# Shaping a minibinder against a LytTR family regulator

A tyrosine on a β-strand marks this site, offering a binder both an aromatic face and a hydroxyl. Around it lie other hydrophobic side chains, exposed backbone and charged loops. The target is a LytTR family transcriptional regulator from Enterococcus, possibly a single domain of it, and the binder is a helical protein of 94 residues.

Target sequence: MLRYIKFHNSLISNISKEDTIILKIGNQIERIPISKILFFESSHKSHRVEVHLKNRQFEIYGKLSDVVKMHPTFITSHKSFVVNIKNVRSVNTKERIVTFVNGETCYIYHRFQKNLLSQLDSHH

Starting binder: PTDEEALAFFGMGGYREDATPEEDREVVKRIEGNLKRVLKVLRQAKEEGDKPNQKQLKRPFMQFVKNKKFKKFMKKNPSPKIRELIRQIKEVLK

This is the structural model for those sequences.
């Protein structure tokens, strides 16, 4: 027997260059690129978090306090939101509104704004 | 904020009147999502007695709903969800 049909190989180096996180979505475990994630939002249901991608939205088990630890670009903007600063298009500091690259928006509670702006400035 | 800034805050940033029907459907979904989050934040502020945040969005929201581009868009693209969200947001802002 042989074997191996030959492993087509792979281009695992491309995969290893992009930061990803692993999320359990229903009964599936998915590797999600950080670059696709816009923000996380608390659900009306306890221990559920909504994950917002550019063109997809789904729920996972967890709390925002767990999610913010998953990657250094995840920053709390509000008790209901954790934003990925890599996908923030703009922040209006007077109205305290975050606008993402796809035109979705979420909000900043006043005590979180200074840290959020500091992270945007120092990282990107 | 300016009128164009208010449009952008609620999902109509850079909207062109010659948008295709498919582009308009994407805008409808974006406005729905943005308004749902407005309602959520305002209800949380009211429920918790967080007075500084209870009226923060009122001015830009009213500026958006009164905007002629938004009104024209809604005539072209009726959405019962958007109308209901606006009604509920206005009620919370009273």
């Amino acid at each position: 027997m042989l074997r191996y049909i030959k492993f087509h190989n792979s281009l695992i180096s491309n995969i290893s260059k992009e930061d990803t996180i692993i999320l359990k979505i229903g009964n599936q475990i998915e590797r999600i690129p950080i670059s696709k994630i816009l923000f996380f939002e608390s659900s009306h249901k306890s221990h559920r978090v909504e994950v917002h991608l550019k063109n997809r939205q789904f729920e996972i088990y967890g709390k925002l306090s767990d999610v913010v630890k998953m990657h250094p670009t995840f920053i709390t903007s509000h008790k209901s939101f954790v934003v990925n600063i890599k996908n923030v298009r703009s922040v209006n500091t007077k109205e305290r509104i975050v606008t993402f690259v796809n035109g979705e928006t979420c909000y900043i509670y006043h005590r979180f704004q200074k840290n959020l702006l500091s992270q945007l400035d120092s990282h990107h | 904020p300016t009128d164009e800034e208010a449009l952008a805050f609620f999902g109509m940033g850079g909207y062109r009147e010659d948008a295709t029907p498919e582009e308009d459907r994407e805008v409808v979904k974006r406005i729905e999502g943005n308004l749902k989050r407005v309602l959520k934040v305002l209800r949380q502020a009211k429920e918790e007695g967080d007075k500084p945040n209870q009226k923060q969005l009122k001015r830009p929201f009213m500026q958006f709903v009164k905007n002629k581009k938004f009104k024209k868009f809604m005539k072209k693209n009726p959405s019962p969800k958007i109308r209901e969200l606006i009604r509920q947001i206005k009620e919370v802002l009273k």

All structures and outcomes here come from computational prediction, not measurement, and real binding may differ.

The binder's second helix runs past target F39, F81 and Y107, its first approaches N92 and I97, and its third lies by E95 and R96. Each mutant is built on the incumbent, the best design so far, and compared with it. Mutations always refer to the binder.

## 1. E48A, D50Q and R59P

Binder E48 forms a salt bridge with target K79, D50 hydrogen-bonds to target Y109, and R59 sits near the like charge of target K94.

The mutant is predicted to be strongly deleterious, and no reliable binding pose emerges. Losing the salt bridge could matter, as could placing proline, which lacks a backbone NH, in the third helix. The three effects cannot be separated.

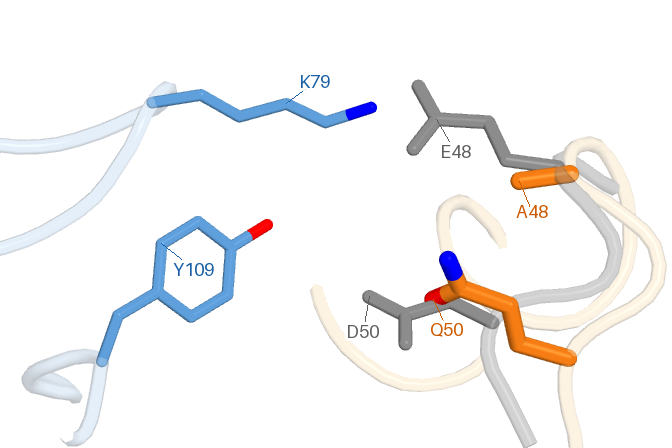
E48A and D50Q near target K79 and Y109, with old side chains gray, new ones orange and target residues blue. Each close-up shows one of several predicted models, with close polar atoms joined by dashes; only those that persist from model to model count as bonds in the text.

## 2. Q56L

Binder Q56, in the third helix, hydrogen-bonds to target R96 and the backbone of E95.

The mutation is predicted to be neutral, so the starting design remains the incumbent. Leucine only grazes E95 and R96, while binder Q44 gains contact with target K79. The glutamine's hydrogen bonds seem dispensable, perhaps because water competes for them.

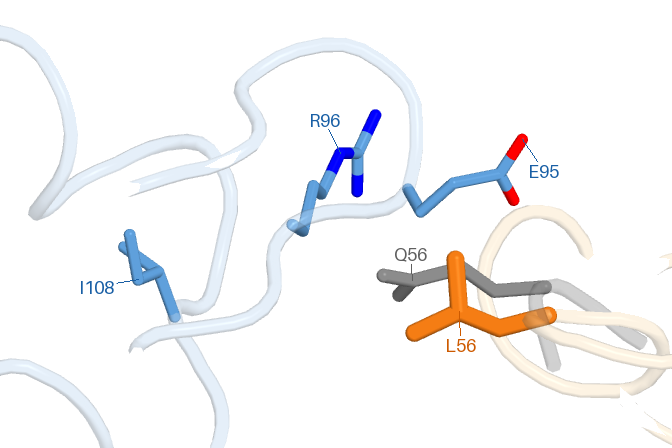
Q56L beside target E95, R96 and I108.

## 3. L57F

Binder L57 rests against target I97 and Y107.

The swap is predicted to be tolerated, without displacing the incumbent. Phenylalanine keeps both partners, and binder N34 gains a backbone hydrogen bond to Y107. This patch apparently accepts either an aliphatic or an aromatic side chain.

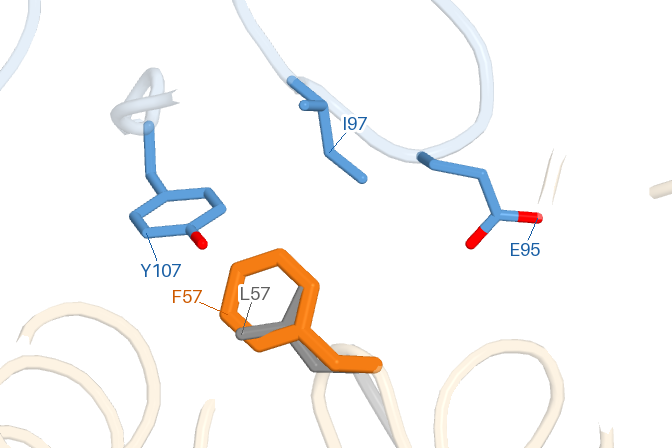
L57F with target E95, I97 and Y107.

## 4. F10N

Binder F10, in the first helix, has no persistent contact with the target.

The mutant is predicted to bind worse. The asparagine brushes target T105, but neighbouring binder F9 loses its contacts with target N92 and E95 and its backbone hydrogen bond to T105. F10 may therefore hold the helix in place, supporting the interface from behind.

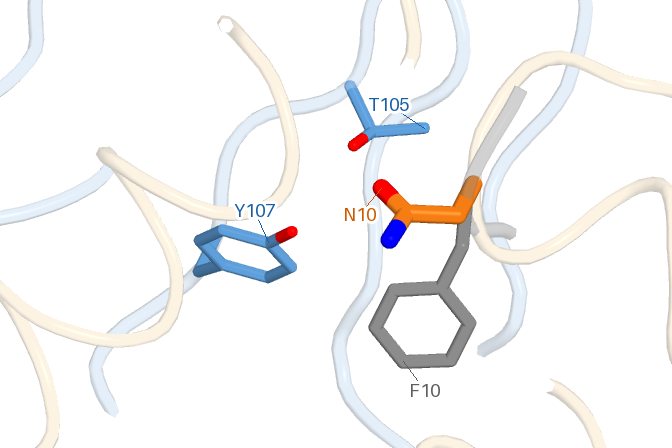
F10N near target T105 and Y107.

## 5. V27A, N53T and Q56L

Binder V27 makes no lasting target contact. N53 hydrogen-bonds to target R96 and lies against Y109, and Q56 bonds to R96 and the E95 backbone.

The modelled interface improves, and this mutant becomes the incumbent. A27 stays clear of the target, T53 touches R96 lightly, and L56 now nestles against E95 and R96. Binder Q44 gains contact with target K79, while binder L57 loses target I97 and binder P60 loses E95. Since Q56L alone is neutral, the gain presumably needs at least one of the other mutations, but the contacts do not reveal which.

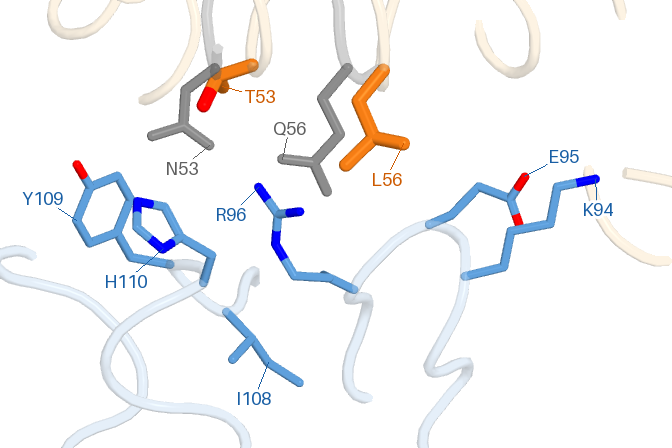
Q56L and N53T among target K94, E95, R96, I108, Y109 and H110.

## 6. N34T

Binder N34, in the second helix, hydrogen-bonds to the backbone of target G103 and T105 and lies against E104 and T105.

This mutation is predicted to be severely damaging. Threonine keeps only a faint contact with T105, and binder R30 loses target G103. New contacts from binder V41 to target H78 and binder L56 to target Y107 do not compensate. An asparagine amide can both donate and accept hydrogen bonds along a strand, and the shorter threonine probably cannot span the same partners.

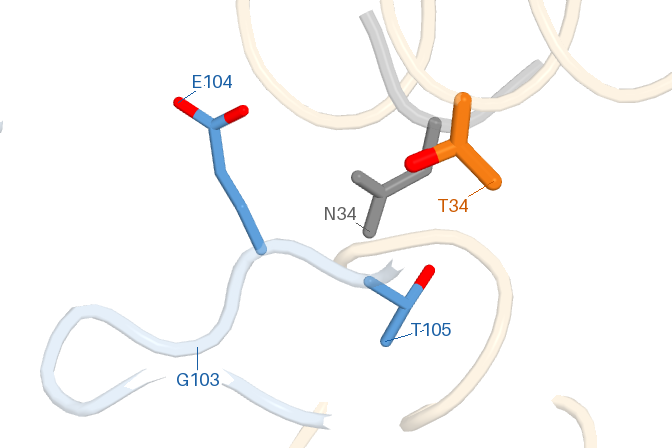
N34T beside target G103, E104 and T105.

## 7. P1K

P1, the binder's first residue, leans against target E95.

The mutant is predicted to bind much worse. Although lysine could in principle pair with the glutamate, it makes no steady target contact, and binder L56 picks up target Y107. The rigid proline ring may seat the chain end better, though one lost contact hardly explains so large a drop.

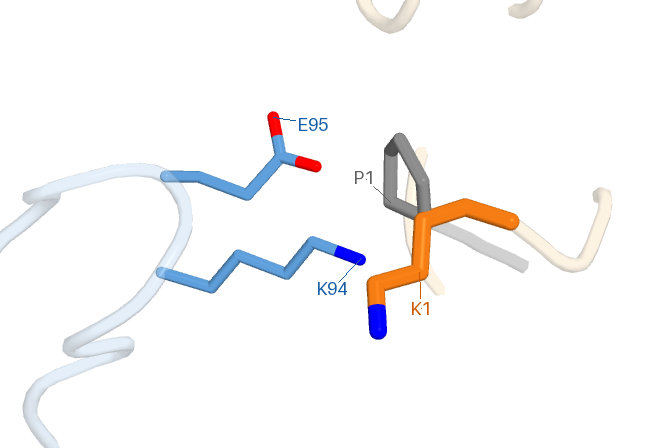
P1K near target K94 and E95.

## 8. E5R

Binder E5, in the first helix, only skims target N92.

The modelled interface deteriorates sharply. Arginine does form a salt bridge with target E95, but binder P1 loses its contact there, and binder L56 again touches target Y107. As with P1K, added positive charge coincides with loss of the proline contact, suggesting that a new ion pair can cost more than it brings.

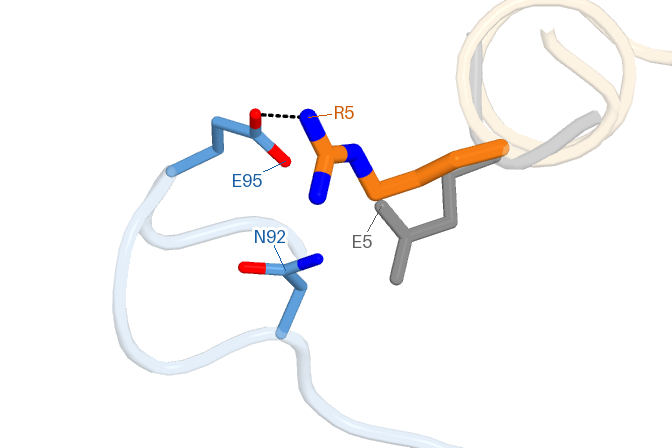
E5R with target N92 and E95.

## 9. R37M, V38W and L56Q

Binder R37 lies across target F39, E41 and F81, forms a salt bridge with E104 and hydrogen-bonds to the T105 backbone. V38 contacts target Y107, and L56 contacts E95 and R96.

Together these mutations are predicted to be highly deleterious. Methionine touches F39, F81, T105 and C106 but supplies neither of the arginine's polar links. Tryptophan meets target I97 instead of Y107. Q56 hydrogen-bonds to R96, Y107 and the K94 and E95 backbone, binder D50 bonds to target Y109, and binder N34 sits less snugly on T105. The lost arginine and the bulky tryptophan are both plausible causes, but neither is isolated.

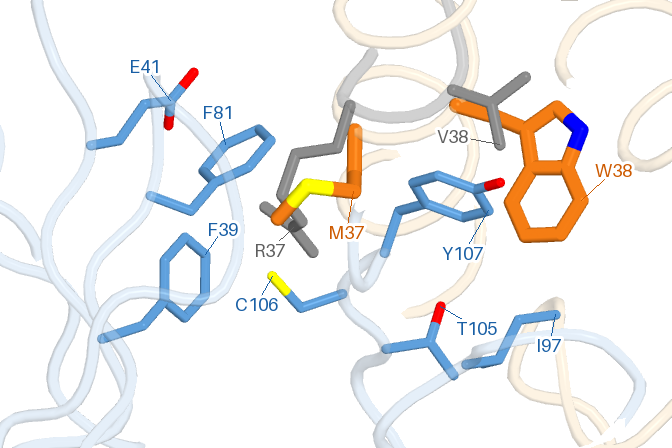
R37M and V38W with target F39, E41, F81, I97, T105, C106 and Y107.

## 10. E5D, N34D and R37E

Binder E5 is in slight contact with target N92. N34 bonds to the backbone of target G103 and T105, and R37 pairs with E104.

The combination is predicted to be very damaging, and the binder cannot be placed with confidence. Two new carboxylates would face a region already carrying target E41 and E104, so repulsion is a reasonable suspect.

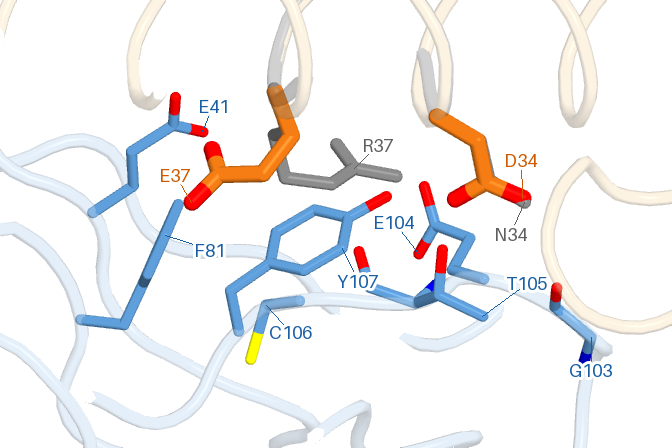
R37E and N34D laid onto the incumbent's pose, with target E41, F81, G103, E104, T105, C106 and Y107.

## 11. L56M

Binder L56 sits against target E95 and R96.

The mutation is predicted to be neutral, and the incumbent stays. Methionine touches the same residues, probably lying along their aliphatic portions much as leucine does.

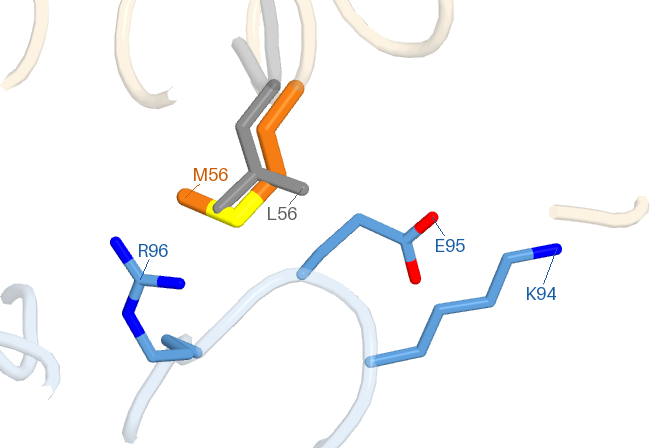
L56M beside target K94, E95 and R96.

## 12. N34D

Here the only residue changed is binder N34, the hydrogen-bonding partner of target G103 and T105.

Binding is predicted to be far worse, with no dependable pose. Aspartate has nearly the same shape as asparagine, but cannot donate a side-chain hydrogen bond and brings negative charge beside target E104. Taken with N34T, this suggests that the site needs both the amide's reach and its chemistry. This mutation could also suffice to explain mutant 10.

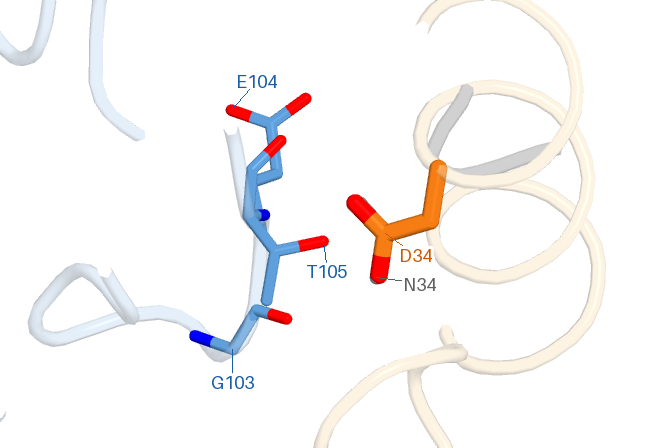
N34D laid onto the incumbent's pose, with target G103, E104 and T105.

## 13. L56Y

The leucine at binder position 56 contacts target E95 and R96.

Tyrosine is predicted to be deleterious. It keeps R96 but trades E95 for target K94. Glutamine, leucine and methionine are all tolerated here, so the difficulty is more likely the large, rigid ring than its polarity.

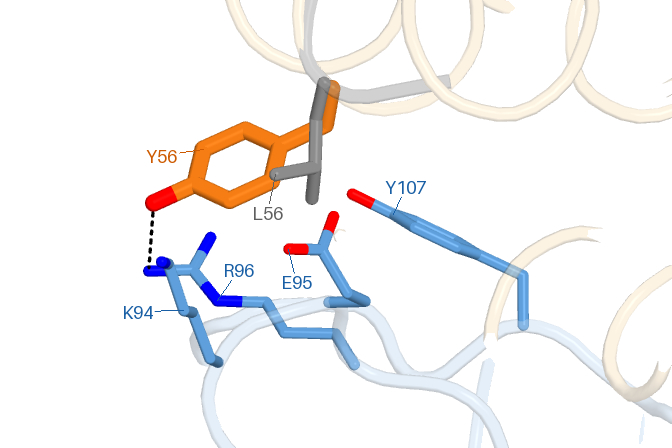
L56Y among target K94, E95, R96 and Y107.

## 14. R30F, R37Y and L56K

Binder R30 touches target G103 and E104, R37 reaches from F39 and F81 to E104, and L56 rests on E95 and R96.

This mutant is predicted to bind far worse and yields no trustworthy pose. It removes two positive charges near acidic E104 and puts a lysine near basic R96. Any of these changes might contribute.

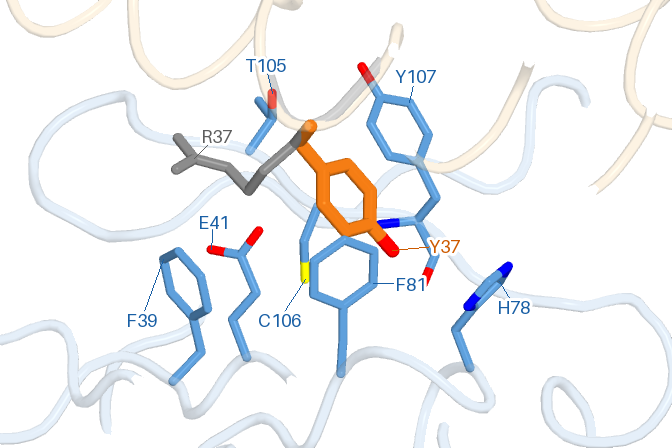
R37Y laid onto the incumbent's pose, with target F39, E41, H78, F81, T105, C106 and Y107.

## 15. N34R, R37I and Q44L

Binder N34 and R37 both hydrogen-bond to the backbone of target T105. Q44 bonds to target S80 and touches K79.

The set is predicted to be strongly damaging, leaving the binding mode unresolved. Arginine is much longer than asparagine, and neither isoleucine nor leucine has a polar side chain. The second helix probably loses several anchors at once.

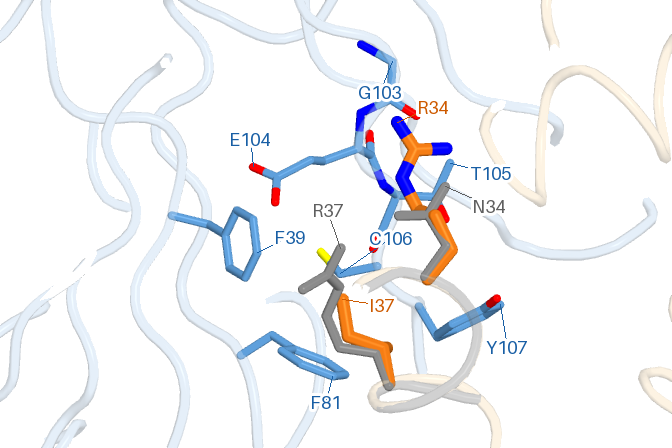
R37I and N34R laid onto the incumbent's pose, with target F39, F81, G103, E104, T105, C106 and Y107.

## 16. V38L

Binder V38, in the second helix, lies against target Y107.

The mutation is predicted to be beneficial and joins the incumbent. Leucine keeps the Y107 contact and binder L57 regains target I97, although binder N34 fits less closely against target T105. The extra carbon may fill the space by the ring better, and leucine also suits a helix better than β-branched valine.

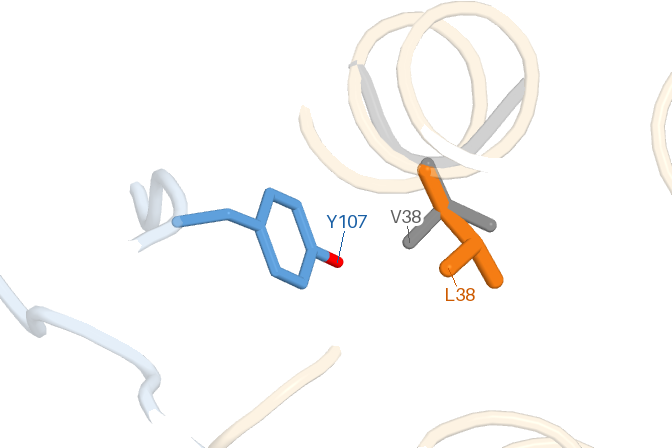
V38L beside target Y107.

## 17. L38K

Binder L38 now provides this nonpolar contact with target Y107.

The modelled interface deteriorates greatly, so leucine stays. Lysine touches Y107 and even hydrogen-bonds to it, but binder L57 loses target I97. One hydrogen bond probably cannot repay the cost of bringing a charge into this hydrophobic patch.

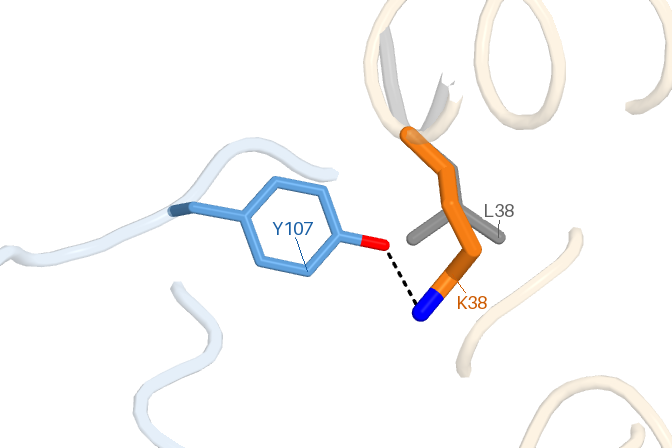
L38K beside target Y107.

## The final design

The best design overall is mutant 16, carrying V27A, V38L, N53T and Q56L. It is predicted to bind far better than the starting design, and its interface is modelled with confidence.

Final binder: PTDEEALAFFGMGGYREDATPEEDREAVKRIEGNLKRLLKVLRQAKEEGDKPTQKLLKRPFMQFVKNKKFKKFMKKNPSPKIRELIRQIKEVLK

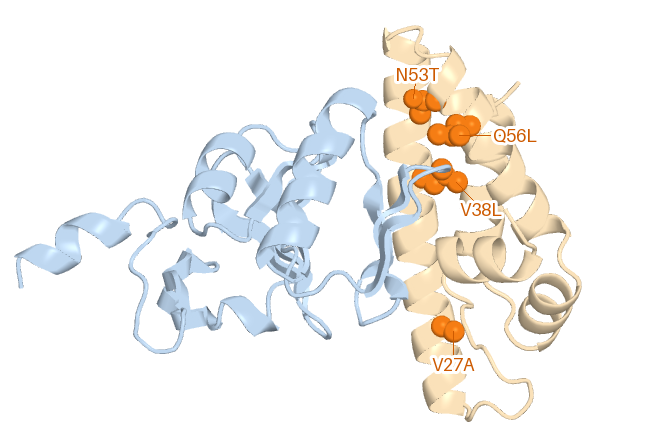
The final complex, with the target pale blue, the binder pale orange and side chains that differ from the start as orange spheres.

## What this target wants

The predictions favor asparagine at binder position 34, bonded to the backbone of target G103 and T105. They also favor keeping binder R37, which combines aromatic contacts with a salt bridge to target E104, although it is never mutated alone.

Around target Y107 and I97, they favor nonpolar side chains: leucine at binder position 38, and leucine or phenylalanine at 57. Position 56 accepts leucine, methionine or glutamine. Binder P1 and F9 contact target E95, with F10 apparently supporting F9. Binder K40, V41, Q44, E48 and T53 complete the modelled interface, but their individual contributions remain untested.

The predictions argue against threonine or aspartate at binder position 34, lysine at 38, tyrosine at 56, asparagine at 10, and positive charge at 1 or 5. On this surface, they favor preserving the strand hydrogen bonds and refining the hydrophobic fit over adding new charges.